The binder covers a patch of helices and loops on ATP-dependent dethiobiotin synthetase BioD from Alteromonadaceae, a surface mixing tyrosines, charged groups and exposed backbone. All outcomes here are predictions, drawn from computed models of the two proteins together rather than from measurements.

The target sequence: MHSFFITGTDTEVGKTYVTRRLLLAANAAGKSTLGYKPVSAGCELLNGQLVNEDAQALQQAASIEIPLQEVNPIAFEPPIAPHIAAEQCGRPISSDRIISGYHRLQSYSPDVLLVEGAGGWRLPIGAEGYLSGVVKALELDVILVVGMRLGCLNHAVLTAEAIQADGLHLKGWIANQLSEPMPYYQQNLATLKSALPAPMLAEIGFRQSEAYESLSELADIFS

The starting binder, a 65-residue miniprotein: DDDDERRIERYRRANEVSKAIFAPLLAALPERARREGPEGAQEEAERLKELQKKTFREALARLAQ

Modelled complex:
């Protein structure tokens, strides 16, 4: 089984977009898949259930069918930092619930299990510290999504340093192009390749096709 | 608790049914795309994904009875 934690250089860097494509790529290679979004905010209440669009995207991309509550066990309605939402709602974020949810998904015996973070690497979860602490407890290898925009070089380097300081393996990083074109994109990409202590696993264009040919190139990550 | 375990087991069994049917068909797609180009493989992948979902739902419904 391949299991990775998908983190990002910042909010709005395309973590869900990249995670979805990785699930689809693994499916296209004939592998069974699950996605896990343990903590979410900005959920909509539908039929008595909090629904997060990122969690739905992972559920729909995965080949193994599970209830949405197993994809996303900790959900908050307001679109704010999860630890703040937890305090407002009186529902603390439990590391044990996140860990138990991960093991529940493992019991489906997926070939690939991708765990999507929220925000950046050091996402606060309240009294229990950071989501990165749960990643350490699970000993997950990490994939870093780099949103290609001004400021990404600093965020990527600092995030990679933090992951390694936590004693985790950075599998690699993915350059994700955003809606705003990045000036001097190739020079920034070259700088990241030189500065980051892990290989670039993929380079993804803005709204890149989900055609089978495009997805099959990503599947090598799971070889 | 016991209800959660029964639900998980029904989902697991339903996924086993659909996987047994569709896993070999999906596993053949990468070689087909390399040999014949991507267009046919893409159409087939989309068709198989929808059939797999339908098969899962039917299996789940039977196991819930």
């Amino acid at each position: 089984m391949h299991s990775f934690f998908i983190t990002g250089t910042d909010t709005e860097v395309g973590k869900t977009y990249v995670t979805r494509r990785l699930l689809l790529a693994a499916n296209a290679a004939g592998k069974s898949t699950l996605g896990y979004k343990p903590v979410s905010a900005g959920c909509e209440l539908l039929n008595g259930q909090l629904v997060n669009e990122d969690a739905q995207a992972l559920q729909q991309a995965a080949s193994i069918e599970i209830p949405l509550q197993e994809v996303n066990p900790i959900a908050f309605e307001p679109p704010i930092a999860p630890h703040i939402a937890a305090e407002q709602c009186g529902r603390p974020i439990s590391s044990d619930r996140i860990i138990s949810g991960y093991h529940r998904l493992q019991s489906y015996s997926p070939d690939v299990l991708l765990v999507e973070g929220a925000g950046g690497w050091r996402l606060p979860i309240g009294a229990e510290g950071y989501l990165s602490g749960v990643v350490k407890a699970l000993e997950l290898d990490v994939i870093l999504v780099v949103g290609m925009r001004l400021g990404c070089l600093n965020h990527a380097v600092l995030t990679a340093e933090a992951i390694q300081a936590d004693g985790l393996h950075l599998k690699g990083w993915i350059a994700n192009q955003l809606s705003e074109p990045m000036p001097y994109y190739q020079q920034n990409l070259a700088t990241l390749k030189s500065a980051l202590p892990a290989p670039m696993l993929a380079e993804i264009g803005f709204r890149q096709s989900e055609a089978y040919e495009s997805l099959s190139e990503l599947a090598d990550i799971f070889s | 608790d016991d209800d959660d375990e029964r639900r998980i087991e029904r989902y697991r069994r339903a996924n086993e049914v659909s996987k047994a049917i569709f896993a070999p068909l999906l596993a053949a797609l990468p070689e087909r795309a390399r040999r014949e180009g991507p267009e046919g493989a893409q159409e087939e992948a989309e068709r198989l994904k929808e059939l797999q979902k339908k098969t899962f739902r039917e299996a789940l419904a039977r196991l819930a009875q």

Initially, the binder's first helix lies against target Ile64 to Pro67, Tyr108 and Tyr212, while its second reaches target Gln60 and Glu65. Each trial is compared with the parent sequence, the best design so far.

Trial 1 changes glutamine 52 to arginine and comes out behind in the prediction. The glutamine, on the second helix, only grazes target Ser63. With arginine there is no reliable binding pose, so contacts cannot explain the setback.

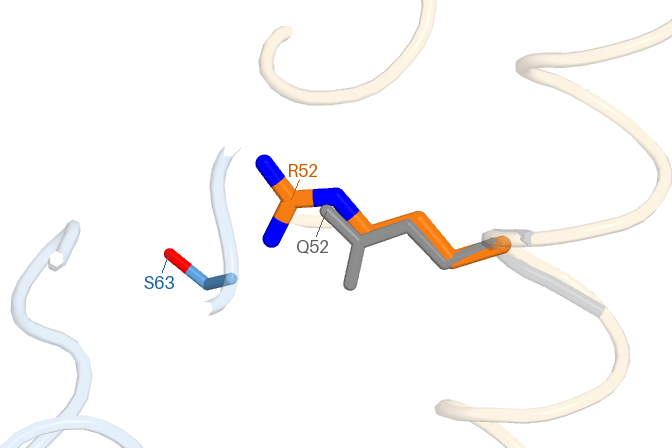
Glutamine 52 to arginine beside target Ser63, with the old side chain gray, the new one orange and target residues blue. Dashes in these pictures mark polar contacts in a single prediction; only those that persist from model to model count as bonds in the text.

Trial 2 combines arginine 7 to phenylalanine, asparagine 15 to leucine and phenylalanine 56 to tyrosine, and the prediction puts it behind. In the parent, Arg7 forms a salt bridge with target Glu70, Asn15 hydrogen-bonds to the backbone of target Glu65, and Phe56 rests on that glutamate. Phenylalanine and leucine cannot supply those polar bonds, which may be why no dependable pose emerges.

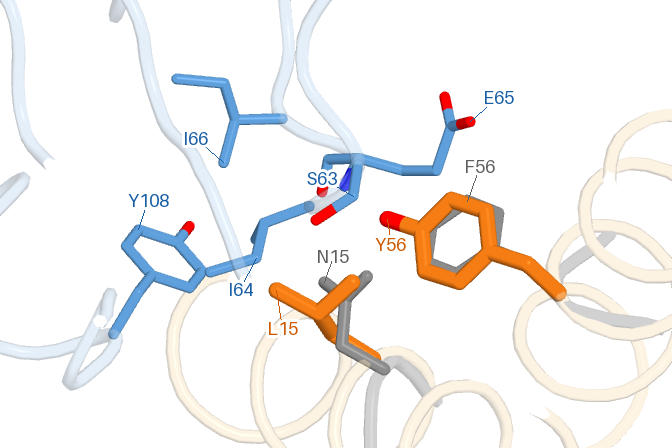
Asparagine 15 to leucine and phenylalanine 56 to tyrosine, near target Ser63 to Ile66 and Tyr108.

In trial 3, leucine 26 to valine with lysine 49 to alanine comes out ahead in the prediction. Leu26 scarcely reaches target Ala28, whereas valine nestles against target Ala28, Ala29 and Gly30, small residues suited to close nonpolar contact. Ala49 gives up the lysine's hydrogen bond to the backbone of target Gln60, and binder Arg7 gains one to target Tyr108. Neither edit can take sole credit, and both carry forward.

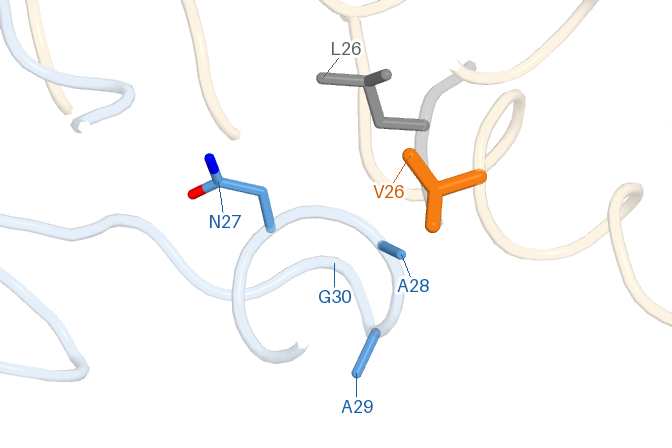
Leucine 26 to valine, beside target Asn27 to Gly30.

Trial 4 makes arginine 12 to alanine, leucine 29 to threonine and alanine 33 to serine, and lands far behind in the prediction. Arg12 lies along target Tyr108 and Ser109, Leu29 leans on target Tyr212, and Ala33 just brushes that ring. The variant has no convincing pose, plausibly because shorter or more polar side chains cover the tyrosines poorly.

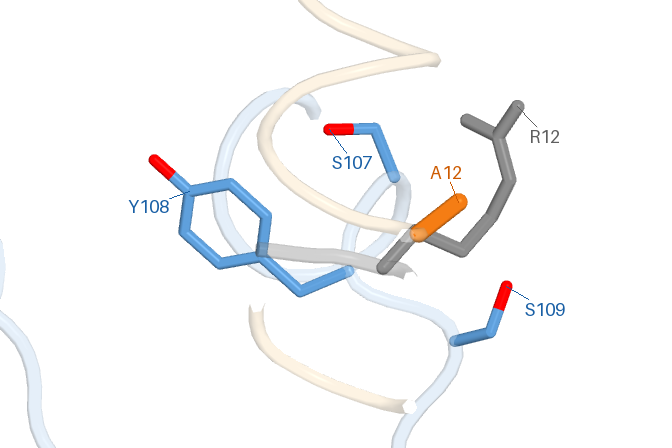
Arginine 12 to alanine, near target Ser107, Tyr108 and Ser109.

Trial 5 again changes glutamine 52 to arginine, and comes out ahead in the prediction. Like the glutamine in this parent, the arginine rests on target Ser63, but it also hydrogen-bonds to the backbone of target Lys31. Elsewhere, binder Gln42 gains a hydrogen bond to the backbone of target Tyr212. Arg52 is kept, and the contrast with trial 1 shows how much an edit depends on the surrounding sequence.

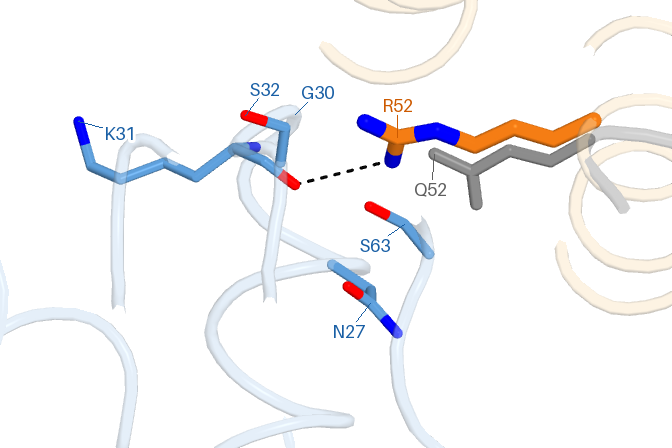
Glutamine 52 to arginine, among target Asn27, Gly30 to Ser32 and Ser63.

With isoleucine 8 to methionine, trial 6 falls behind in the prediction. The isoleucine sits against target Ser107 and Tyr108, and the methionine against target Arg104 and Tyr108. Farther away, binder Arg52 loses its backbone bond and Val26 its contact with target Ala28, suggesting that the longer, flexible side chain shifts how the binder sits.

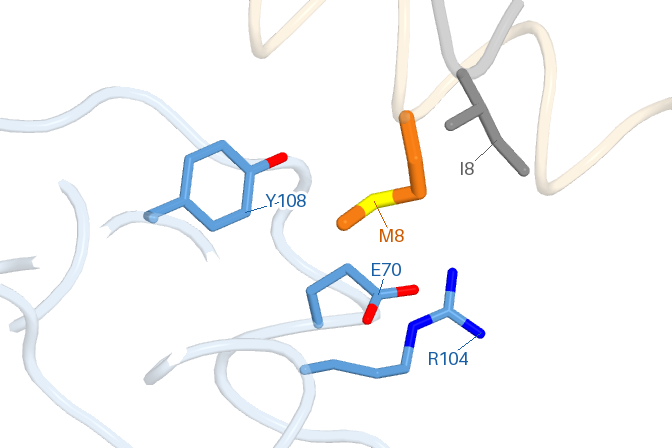
Isoleucine 8 to methionine, near target Glu70, Arg104 and Tyr108.

Trial 7 brings together tyrosine 11 to methionine, alanine 45 to phenylalanine and phenylalanine 56 to tyrosine, and finishes far behind in the prediction. In the parent, Tyr11 contacts target Ile66 and Tyr108, Ala45 target Tyr212, and Phe56 target Ile64 and Glu65. None of the replacements keeps a steady contact. A bulky ring may not fit where alanine approaches so closely, though any of the edits could be responsible.

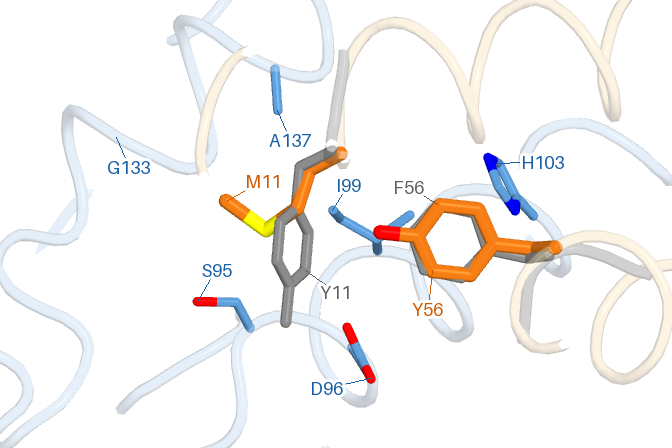
Tyrosine 11 to methionine and phenylalanine 56 to tyrosine, drawn with target Ser95, Asp96, Ile99, His103, Gly133 and Ala137.

For trial 8, arginine 7 to valine, arginine 52 to leucine and arginine 57 to glutamine, the prediction is far behind the parent's. Arg7 and Arg57 form salt bridges with target Glu70 and Glu65 respectively, while Arg52 bonds to the backbone of target Lys31. No trustworthy pose remains, and losing positive charge opposite the glutamates is a likely contributor.

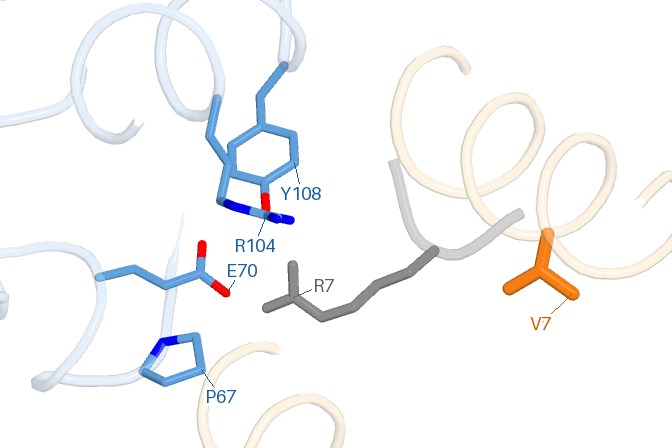
Arginine 7 to valine, near target Pro67, Glu70, Arg104 and Tyr108.

Trial 9 introduces lysine 19 to phenylalanine, proline 38 to alanine and arginine 52 to phenylalanine, and comes out far behind in the prediction. Lys19 pairs with target Asp111, and Pro38 only skims target Glu213. Phenylalanine can replace neither that salt bridge nor the hydrogen bond from Arg52, which may explain why the model finds no settled pose.

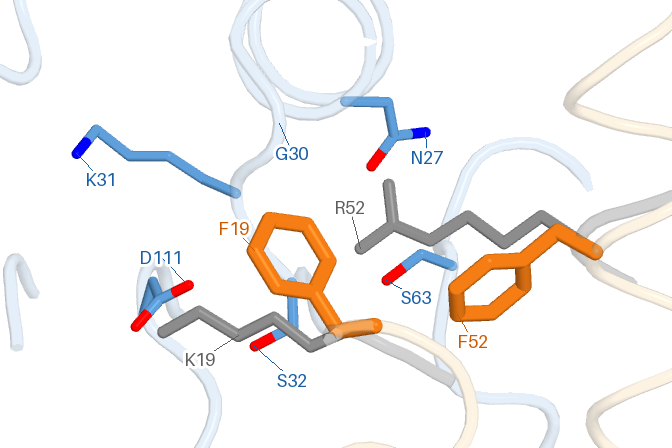
Lysine 19 to phenylalanine and arginine 52 to phenylalanine, near target Gly30 to Ser32, Ser63 and Asp111.

Trial 10, valine 26 to leucine, moves ahead in the prediction. Leucine keeps the contacts with target Ala28 and Gly30 but drops target Ala29. Meanwhile binder Arg52 adds a bond to the backbone of target Asn27, and Ala41 meets target Tyr212, so the gain may lie in overall fit. Leu26 is retained. This parent differs from the trial 1 variant only by Ala49, so removing Lys49 helps when Arg52 is present, perhaps by relieving repulsion between positive charges a helical turn apart.

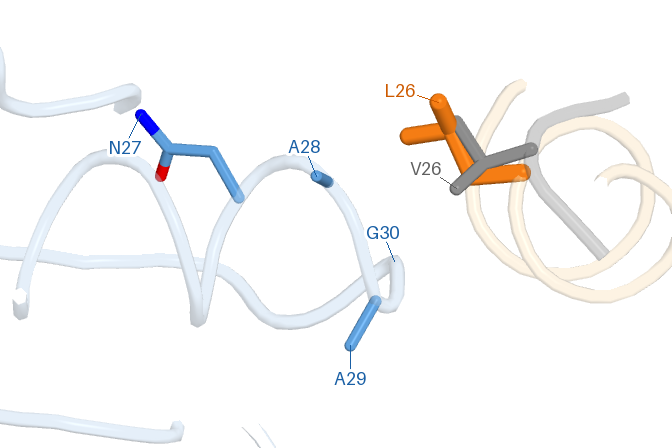
Valine 26 to leucine, beside target Asn27 to Gly30.

Leucine 26 to tyrosine, leucine 29 to valine and arginine 52 to tyrosine leave trial 11 far behind in the prediction. The edits disturb the parent's packing on target Ala28, Gly30 and Tyr212 and its backbone bonds to target Asn27 and Lys31. Without a credible new pose, the cause stays unresolved.

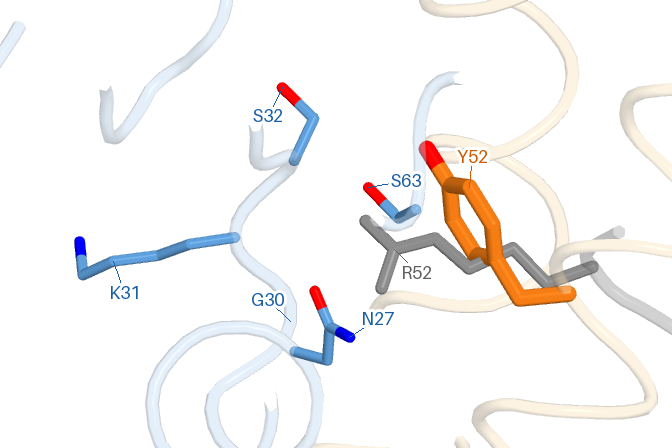
Arginine 52 to tyrosine, among target Asn27, Gly30 to Ser32 and Ser63.

Trial 12 changes phenylalanine 56 to methionine, and the prediction places it far behind. The ring lies on target Ile64 and Glu65, whereas the methionine variant has no reliable pose. Because the edit stands alone, it suggests that nonpolar character is not enough here and that the flat, rigid shape matters.

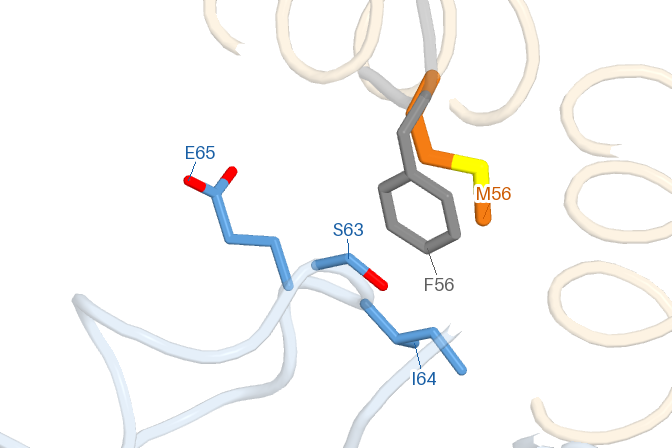
Phenylalanine 56 to methionine, beside target Ser63, Ile64 and Glu65.

In trial 13, tyrosine 11 to tryptophan, leucine 26 to glutamate and alanine 45 to isoleucine come out far behind in the prediction, with no firm pose. Positions 11 and 45 both grow where they already press on target Tyr108 and Tyr212 respectively, and position 26 brings charge to target Ala28 and Gly30. Crowding or a poorly accommodated charge could be responsible.

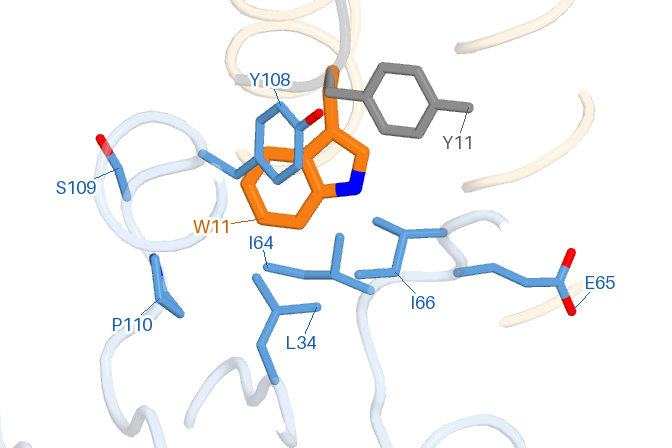
Tyrosine 11 to tryptophan, near target Ile64 to Ile66 and Tyr108 to Pro110.

Trial 14 pairs arginine 12 to serine with asparagine 15 to threonine, and is far behind in the prediction. In this parent, Asn15 hydrogen-bonds to target Ser32 and the backbone of target Tyr108 and Ser109, while Arg12 covers the latter pair. The replacements are polar but probably too short to do the same, and the pose becomes uncertain.

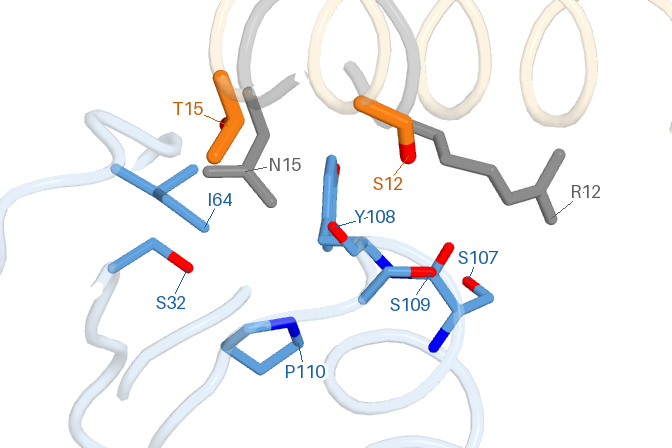
Arginine 12 to serine and asparagine 15 to threonine, near target Ser32, Ile64 and Ser107 to Pro110.

Trial 15 combines arginine 10 to histidine, leucine 26 to phenylalanine and arginine 52 to tryptophan, and comes out ahead in the prediction. Position 10 has no steady target contact before or after, and Phe26 keeps the leucine's partners. Trp52 trades the arginine's backbone bonds for packing across target Gly30, Lys31, Ser32 and Ser63. Its broad ring plausibly suits these loops, but the edits are not tested separately, and all three are kept.

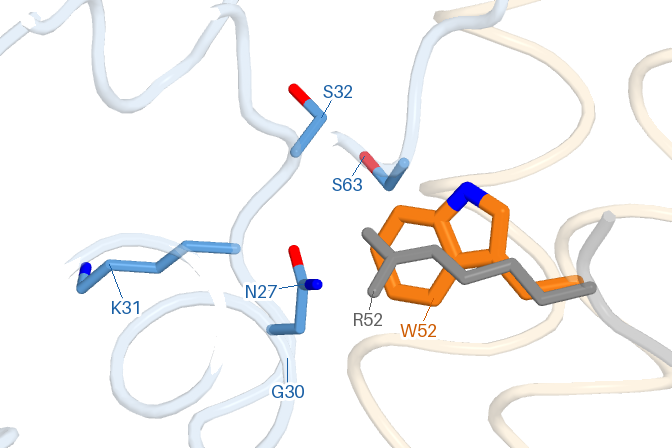
Arginine 52 to tryptophan, among target Asn27, Gly30 to Ser32 and Ser63.

This design is the best overall, far ahead of the start in the prediction and with a confidently modeled interface. It differs from the start by His10, Phe26, Ala49 and Trp52.

The final sequence: DDDDERRIEHYRRANEVSKAIFAPLFAALPERARREGPEGAQEEAERLAELWKKTFREALARLAQ

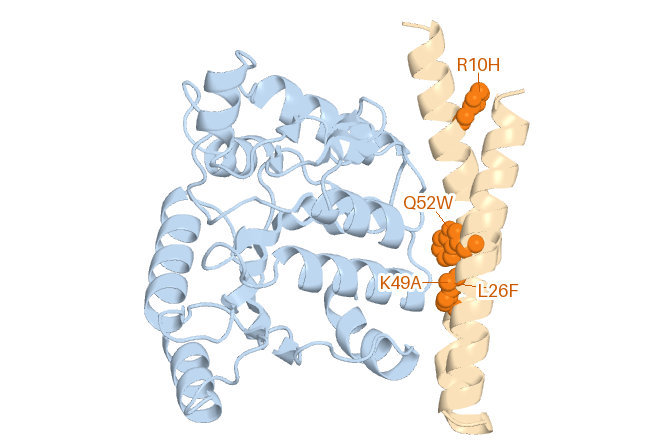
The final complex, with the target pale blue, the binder pale orange and side chains that differ from the start as orange spheres.

For this target, the predictions favor covering Tyr108 with binder Ile8, Tyr11 and Arg12, and Tyr212 with binder Leu29 and small alanines at 41 and 45. They favor phenylalanine at 56 over target Ile64 and Glu65, leucine or phenylalanine at 26, and tryptophan or arginine at 52 alongside Ala49. Binder Asn15 supplies hydrogen bonds to the target's loops, while binder Asp4, Arg7, Lys19 and Arg57 pair with target Arg104, Glu70, Asp111 and Glu65 respectively.

The clearest things to avoid are methionine at 8 or 56, and Lys49 together with Arg52. The predictions also lean against removing the positive charges that face target acids, shortening 12, 15 or 29, and enlarging 45, although those warnings rest on edits made in combination.